A phenylalanine, the only aromatic residue of the site, lies on a largely helical face of the plasmid stabilization system protein from Agathobacter, among aliphatic side chains and acidic ones. The binder is a nanobody, numbered sequentially along its chain. All the structures and outcomes here come from prediction rather than measurement, and real binding may differ.

The target: MKYNVDISPDAKKELNNYISGAMEFGSESVSKILDAFDECICILETTPNAGFDKLKYIPAKYKVIHLWKHYWMIFQIYEDEHCVKIDYVIDDRQNYGRFVH

The starting nanobody: EVQLVESGGGQVETGGSLRLSCQASGSTFSITLMAWFRQRPGKEREFVATIFPTGDLTTYGSSVKGRFTISRDNAKSTVYLQMNSLKPEDTAVYYCYAIQKGRRSWGQGTQVTVSS

Here is the predicted structure of the unmutated complex.
Amino acid sequence: MKYNVDISPDAKKELNNYISGAMEFGSESVSKILDAFDECICILETTPNAGFDKLKYIPAKYKVIHLWKHYWMIFQIYEDEHCVKIDYVIDDRQNYGRFVH
Amino acid sequence: EVQLVESGGGQVETGGSLRLSCQASGSTFSITLMAWFRQRPGKEREFVATIFPTGDLTTYGSSVKGRFTISRDNAKSTVYLQMNSLKPEDTAVYYCYAIQKGRRSWGQGTQVTVSS
């Protein structure tokens, strides 16, 4: 049975900002970030426990998955609800530890 | 594979409006991300707009921001592009794009011609 994947309003806003930023690299870059996002969703629906604990200063309740270039999605797995919730989308060059709680 | 059918293209004068539709069919699953691209004469295909599955977040190419609005009706599996204040530079074949479960689909395109 596949997990339901939900995206928080904050994560959607951040993703939209990063899609807008990708347009500076041309329309091909936009299609690539859209493709990468869909690939991430497919992984989270099927194997969210594949273990992506690669960023420093992220609270232990979170897992991370690489999105595109410097961008990462930060999520939690709610096994009782069979749900994955993407709480943040961050740029690893920013001071993301200040707002990921 | 998702099948996409665009409609609503045509000829319009500068300053006019058109509404494009893209209906998705052949799939029982929700479309995760929908987008519009266009190909102007002699140019590479370029990004126009994208919309999230919930309809509450959209992104636009710089040349169309403020003039075009993307929207979706998930019950009808349809995405719309409202194009206002059209310019001759908007003349292009407009393509619907969908990605769902790692499968990418393009529509066959609909011609928009903006005359002076």

In the starting model, the nanobody's CDR2 lies along the target helix running from K12 to S20, and its framework residue F47 covers target M23, S27 and V30. L33 of CDR1 meets target L34, while CDR3 faces the acidic stretch of D35, D38 and E45. Each mutant is made from the best design so far and compared with it.

L57V, in CDR2, has no appreciable effect on predicted binding. Valine rests against target K12 just as leucine does. Nearby, the binder's F52 trades target I19 for I7, and its F47 loses some contact with S27. The shorter hydrophobic side chain seems adequate against the lysine's aliphatic stem, but it offers no advantage, so leucine stays.

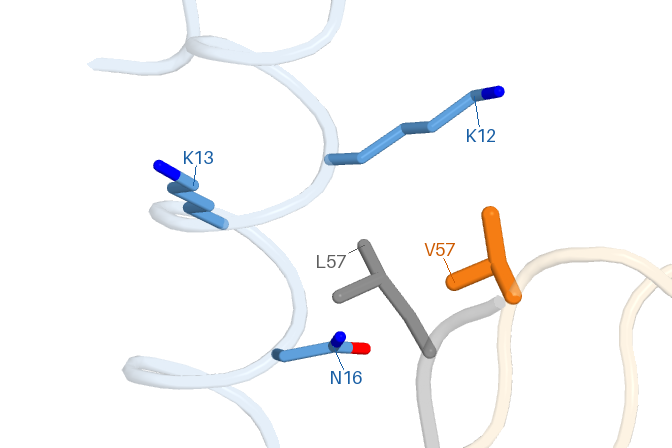
L57V beside target K12, K13 and N16, with the old side chain in gray, the new one in orange and the target's residues in blue. Each close-up shows one of several predicted models, with close polar atoms joined by dashes; the text counts only contacts that most of the models share.

With T32I/I99L/Q100G, modelled binding improves. In CDR1, T32 has no stable partner, whereas isoleucine reaches target F37 and I41. In CDR3, I99 lies against D35 and D38, and leucine shifts to F37 and D38. Position 100 only grazes D38, before and after. The binder's D56 gives up its salt bridge to K12, but Y97 gains contact with L34. Covering the target's F37 with hydrophobic side chains is a plausible source of the gain, though the mutations arrive together and none can take the credit alone. All three are carried forward.

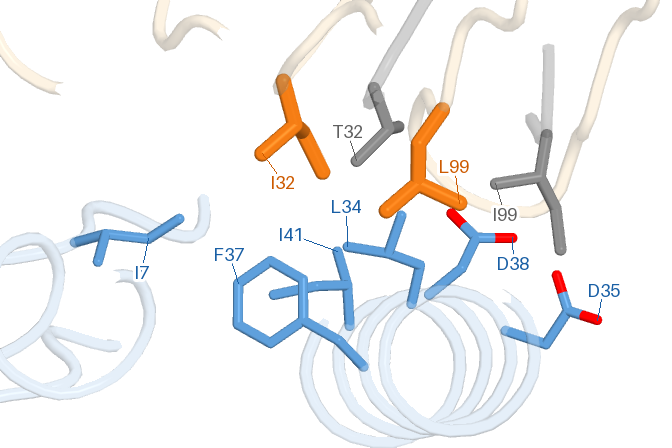
I99L and T32I with target I7, L34, D35, F37, D38 and I41.

If we introduce T28I/G100R/R104Q, the prediction is looser binding. The model cannot place this mutant reliably, so there are no new contacts to read. Beforehand, T28 in CDR1 makes no lasting contact, G100 brushes target D38, and R104 in CDR3 forms a salt bridge with D35. We cannot tell from this mutant which change is responsible, and the set is dropped.

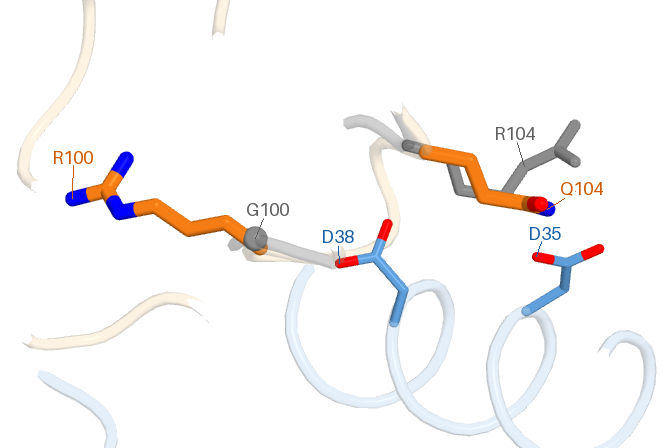
R104Q and G100R near target D35 and D38, with the mutant laid onto the earlier design's pose.

Consider R104Q alone, which is predicted to improve binding. The arginine's salt bridge with target D35 becomes a hydrogen bond from glutamine, and the binder's framework F37 loses contact with S31. Giving up a charge pair may look costly, but an exposed salt bridge often contributes little, and a compact amide may fit better here. The result also points to T28I, G100R or the combination as the trouble in the previous mutant. Q104 is kept.

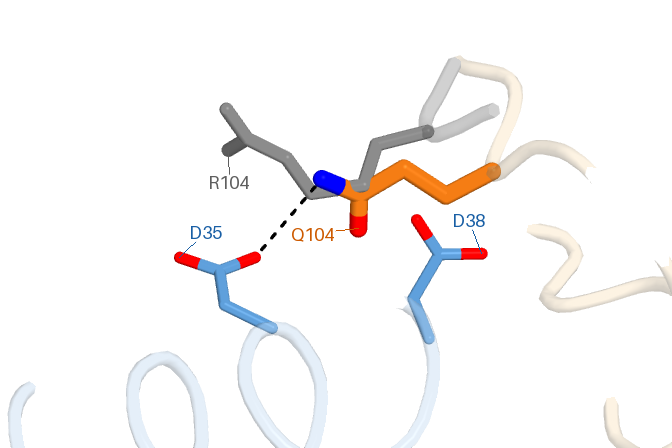
R104Q with target D35 and D38.

For G102S, in CDR3, computed affinity falls sharply. The glycine skims target D38, I41, C42 and E45, while the serine makes a backbone hydrogen bond to E45. The binder's K101 gains contacts with V5 and D6, and its F47 loses the backbone hydrogen bond to S27. These exchanges hardly account for so large a drop. The loop may need a backbone conformation that comes easily only to glycine, and G102 stays.

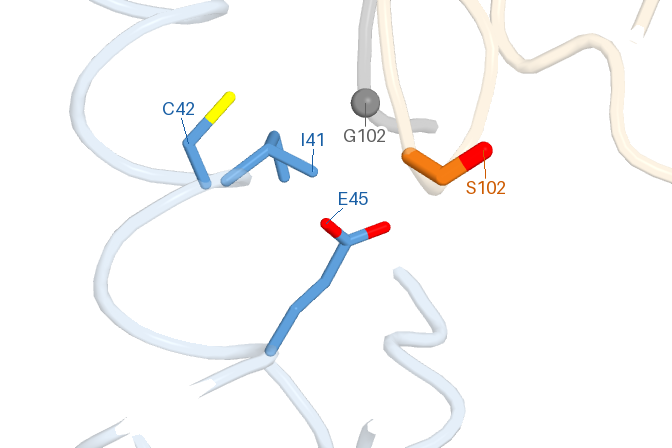
G102S with target I41, C42 and E45.

The R103G mutant, set against the best design so far, is a stronger binder in the prediction. Neither arginine nor glycine at this CDR3 position does more than graze target D38. The changes are elsewhere: the binder's K101 gains a salt bridge with D6, and F47 eases away from S27. I suspect that glycine lets the loop settle with its lysine toward the target's strand. G103 joins the design.

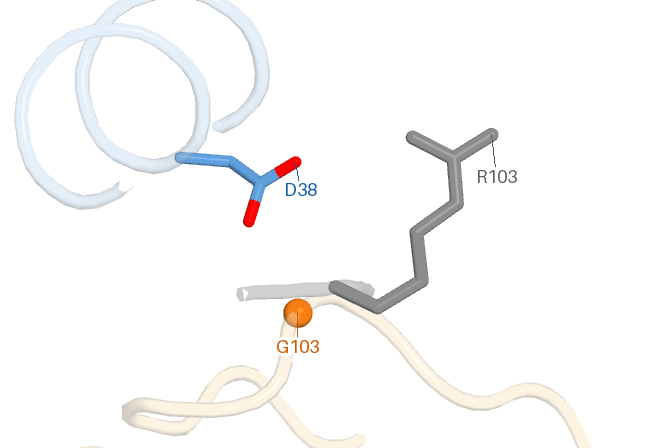
R103G beside target D38.

T50Q/L99G/G103A greatly weakens predicted binding. In CDR2, glutamine at 50 hydrogen-bonds to target N16 and leans on I19, residues that threonine scarcely reaches. Glycine at 99, however, replaces the leucine's contacts with L34, F37 and D38 by a backbone hydrogen bond to D38, and alanine at 103 finds no regular partner. The whole pose shifts, with the binder's I32 leaving target I7 and F37 as L33 moves onto F37. Losing hydrophobic cover is a likely cause, but the mutations cannot be separated, and none is kept.

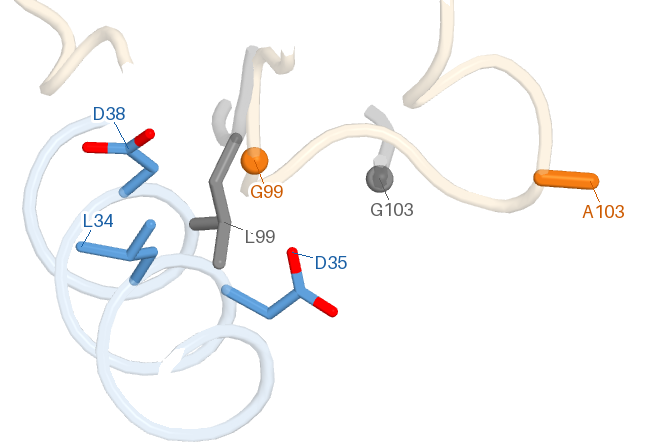
L99G and G103A with target L34, D35 and D38, the old binder laid onto the new pose.

As for F29S, in CDR1, modelled binding improves. Neither phenylalanine nor serine holds a contact with the target. The only difference at the interface is that the binder's E44 no longer sits close to the like charge of target E28. That is remote from the mutation, so the contacts do not really explain the gain. S29 is carried forward.

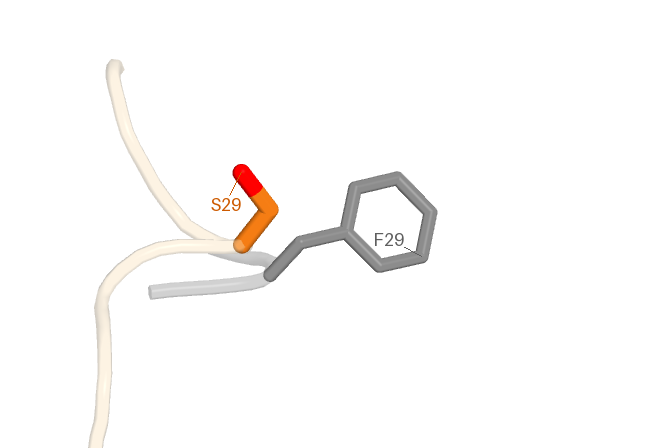
F29S, with no target residue close enough to be drawn.

If we put in T50W, we can expect much looser binding. Threonine here just brushes target N16, whereas tryptophan lies against L15, I19 and L34 and hydrogen-bonds to N16. At the same time, the binder's neighbouring F52 loses L15 and N16. The indole appears to crowd out a side chain that was already well seated, so extra contact at one position need not mean a better interface. T50 stays.

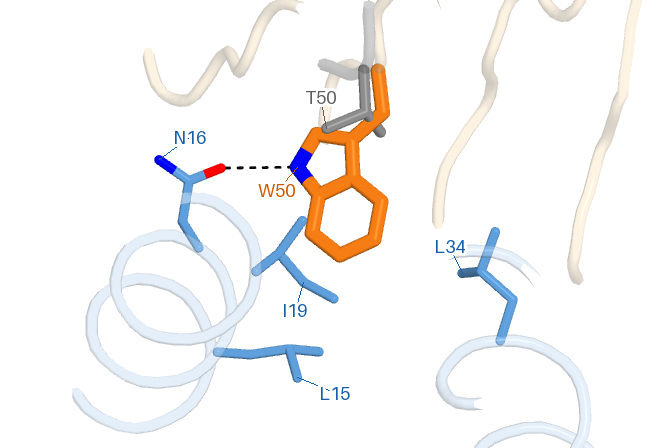
T50W among target L15, N16, I19 and L34.

Take Y97T, at the base of CDR3, which worsens predicted binding considerably. The tyrosine lies against target L34, and threonine is too short to hold any contact. Further along the loop, K101 loses its hydrogen bond to the backbone of V5, and Q104 loses its bonds to D35 and D38. The ring probably both covers L34 and props the loop in position, and it is retained.

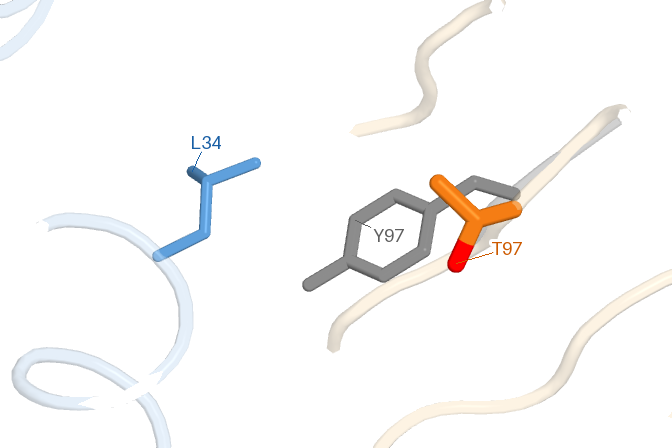
Y97T beside target L34.

With T59S/L99V/G100T, computed affinity drops steeply. No reliable arrangement of the complex emerges, so we can only look at what is being replaced. T59 in CDR2 hydrogen-bonds to target N16, including its backbone, and rests against I19 and S20. L99 covers L34, F37 and D38, and G100 sits at the edge of D38. Trimming well-engaged side chains while stiffening the loop could do harm in several ways, and the set is discarded with the cause unresolved.

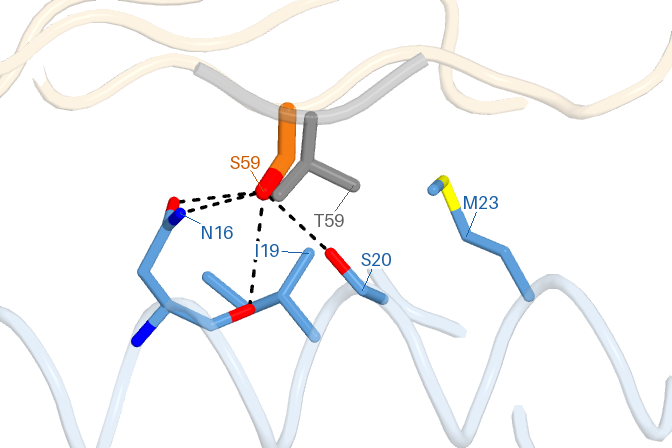
T59S with target N16, I19, S20 and M23.

The G103E mutant is predicted to be a far weaker binder than the best design so far. Where glycine hardly meets target D38, glutamate makes a backbone hydrogen bond to it. But the binder's Q104 loses its own bond to D38, L99 leaves L34, and T59 leaves I19. An acid is an awkward neighbour for these aspartates, although the loss of glycine may matter as much as the charge. The mutation is not kept.

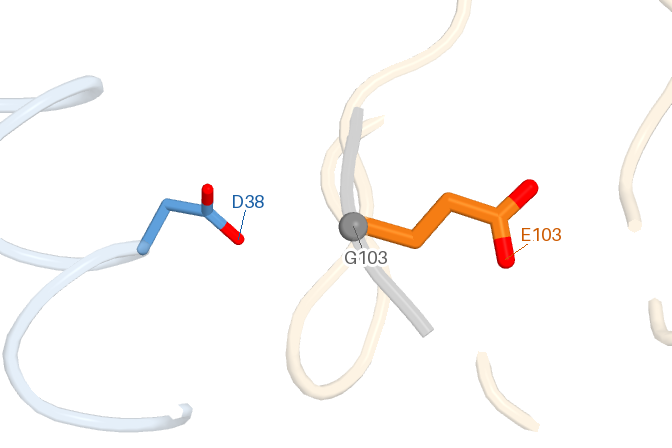
G103E beside target D38.

T58S, in CDR2, leaves predicted binding essentially unchanged. The hydrogen bond to target N16 comes from the binder's backbone, and serine makes it just as threonine does. The methyl group seems dispensable, but with nothing gained, T58 remains.

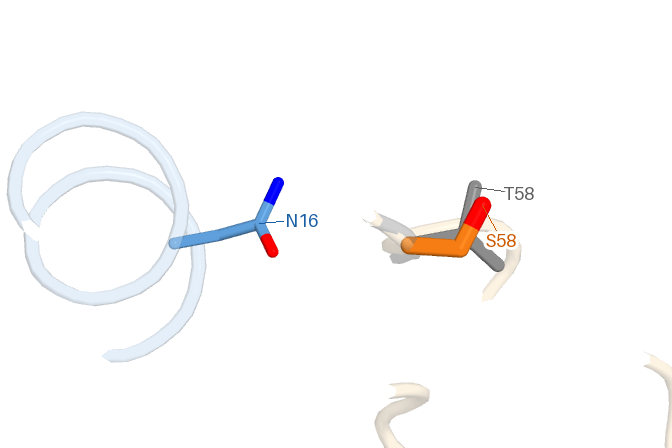
T58S beside target N16.

When it comes to Q104E, modelled binding suffers badly. Glutamine hydrogen-bonds to target D35 and D38, while the glutamate mutant yields no trustworthy pose. The side chains are almost the same shape, so the likely reason is chemical: an amide that donates hydrogen bonds becomes a carboxylate facing other carboxylates. Q104 is retained.

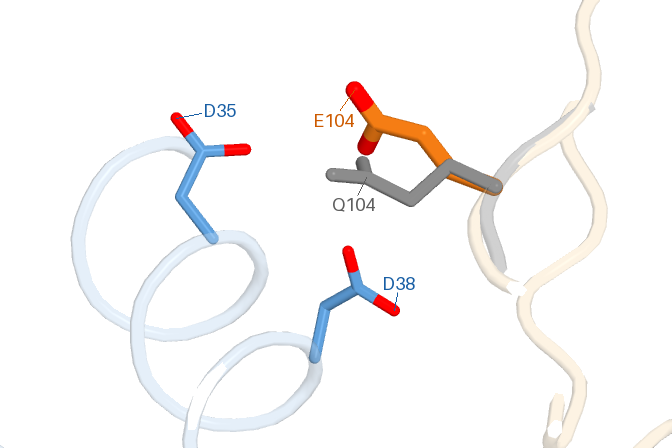
Q104E near target D35 and D38, with the mutant laid onto the earlier design's pose.

If we go back with L99I, predicted binding holds about steady. Isoleucine now covers the same target residues as leucine, namely L34, F37 and D38. The binder's Q104 swaps its side-chain hydrogen bonds for a backbone bond to D38, and K101 loses its bond to V5. Either isomer seems to serve, which suggests that the earlier gain from T32I/I99L/Q100G owed more to the other mutations, though the surrounding loop has changed since then. L99 stays.

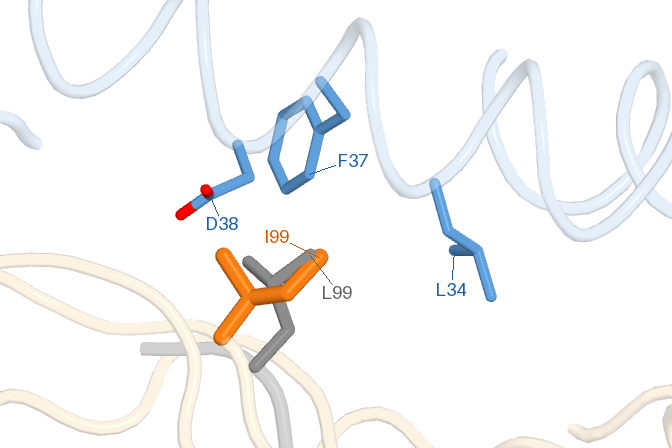
L99I with target L34, F37 and D38.

Consider G103I, which is expected to worsen binding markedly. Isoleucine, like glycine, only skirts target D38, but the binder's Y97 loses L34 and Q104 loses its hydrogen bond to D35. Since this side chain is uncharged, the result points toward bulk or backbone restriction disturbing the loop. Glycine is kept.

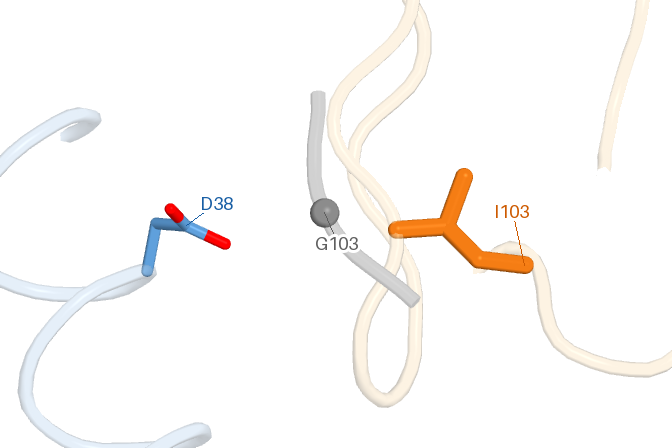
G103I beside target D38.

For L57N, computed affinity is much lower. Leucine by now lies across target K12, K13 and N16, and asparagine keeps only N16. In CDR3, L99 also slips off L34. Given that valine was tolerated earlier, the position seems to need a nonpolar surface against the lysine stems more than a particular length. L57 stays.

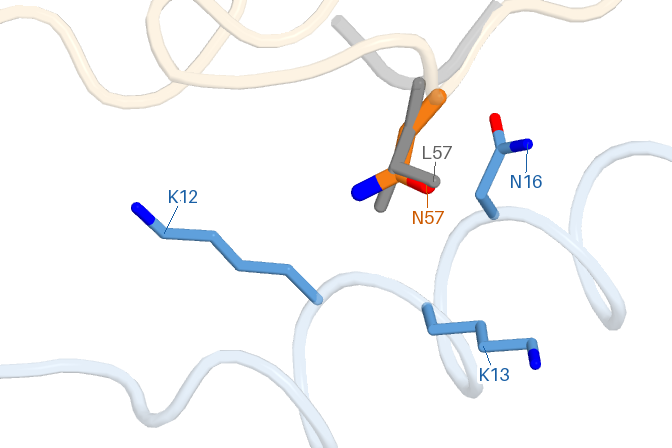
L57N with target K12, K13 and N16.

The G103R mutant, which restores the original residue, is a much weaker predicted binder than the best design so far. Arginine makes a backbone hydrogen bond to target D38 but no salt bridge, while the binder's L99 loses L34 and K101 loses its bond to the backbone of V5. Acidic, hydrophobic and basic residues all fare poorly here, so the loop most likely needs the small size or conformational freedom of glycine. G103 stays.

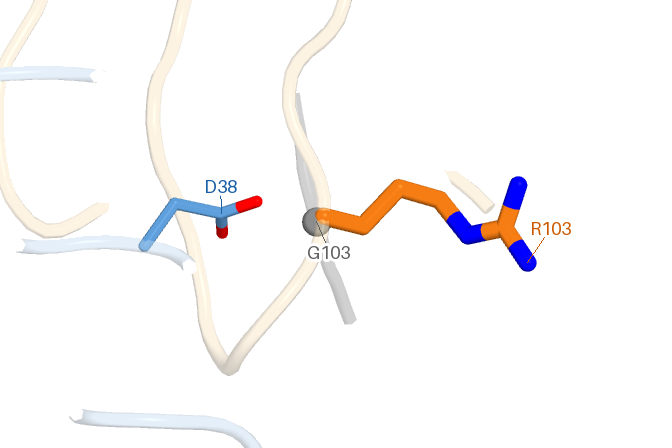
G103R beside target D38.

The best design overall carries F29S/T32I/I99L/Q100G/R103G/R104Q. It is predicted to bind far better than the starting nanobody, and its interface is modelled with confidence.

Its sequence: EVQLVESGGGQVETGGSLRLSCQASGSTSSIILMAWFRQRPGKEREFVATIFPTGDLTTYGSSVKGRFTISRDNAKSTVYLQMNSLKPEDTAVYYCYALGKGGQSWGQGTQVTVSS

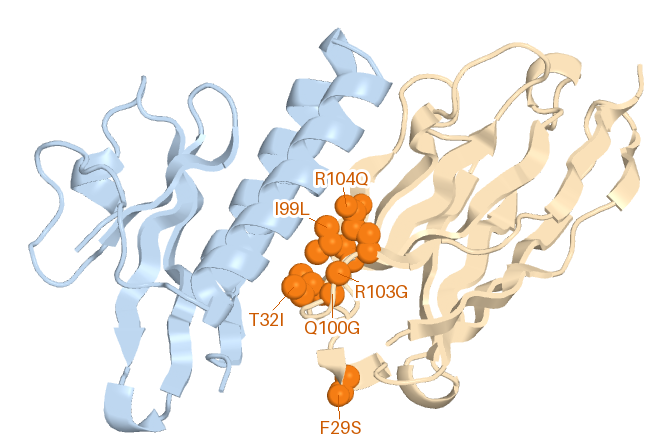
The whole final complex, with the target in pale blue, the binder in pale orange and the side chains that differ from the start as orange spheres.

The predictions favor a binder that covers the target's hydrophobic patch at I7, L34, F37 and I41. Here that means isoleucine at binder position 32, leucine or isoleucine at 99, and the tyrosine ring at 97, with L33 and the binder's own F37 also against target L34. Along the K12 to S20 helix, they favor a nonpolar residue at 57 and a small one at 50 that leaves room for F52. Target N16 takes hydrogen bonds from T59 and from the backbone at 58, where threonine or serine will do. The binder's F47 and K101, never mutated, hold the edges of the modelled site, F47 at M23, S27 and V30, and K101 at the N4 to D6 strand.

Facing target D35 and D38, the predictions prefer neutral glutamine at 104 to arginine, and strongly disfavor glutamate. They favor glycine at 102 and 103, and also serine at 29, for reasons the contacts leave unclear. The changes to avoid, on this computed evidence, are adding side chains at those CDR3 glycines, a bulky aromatic at 50, a polar amide at 57, and cutting the ring at 97 down to a short side chain.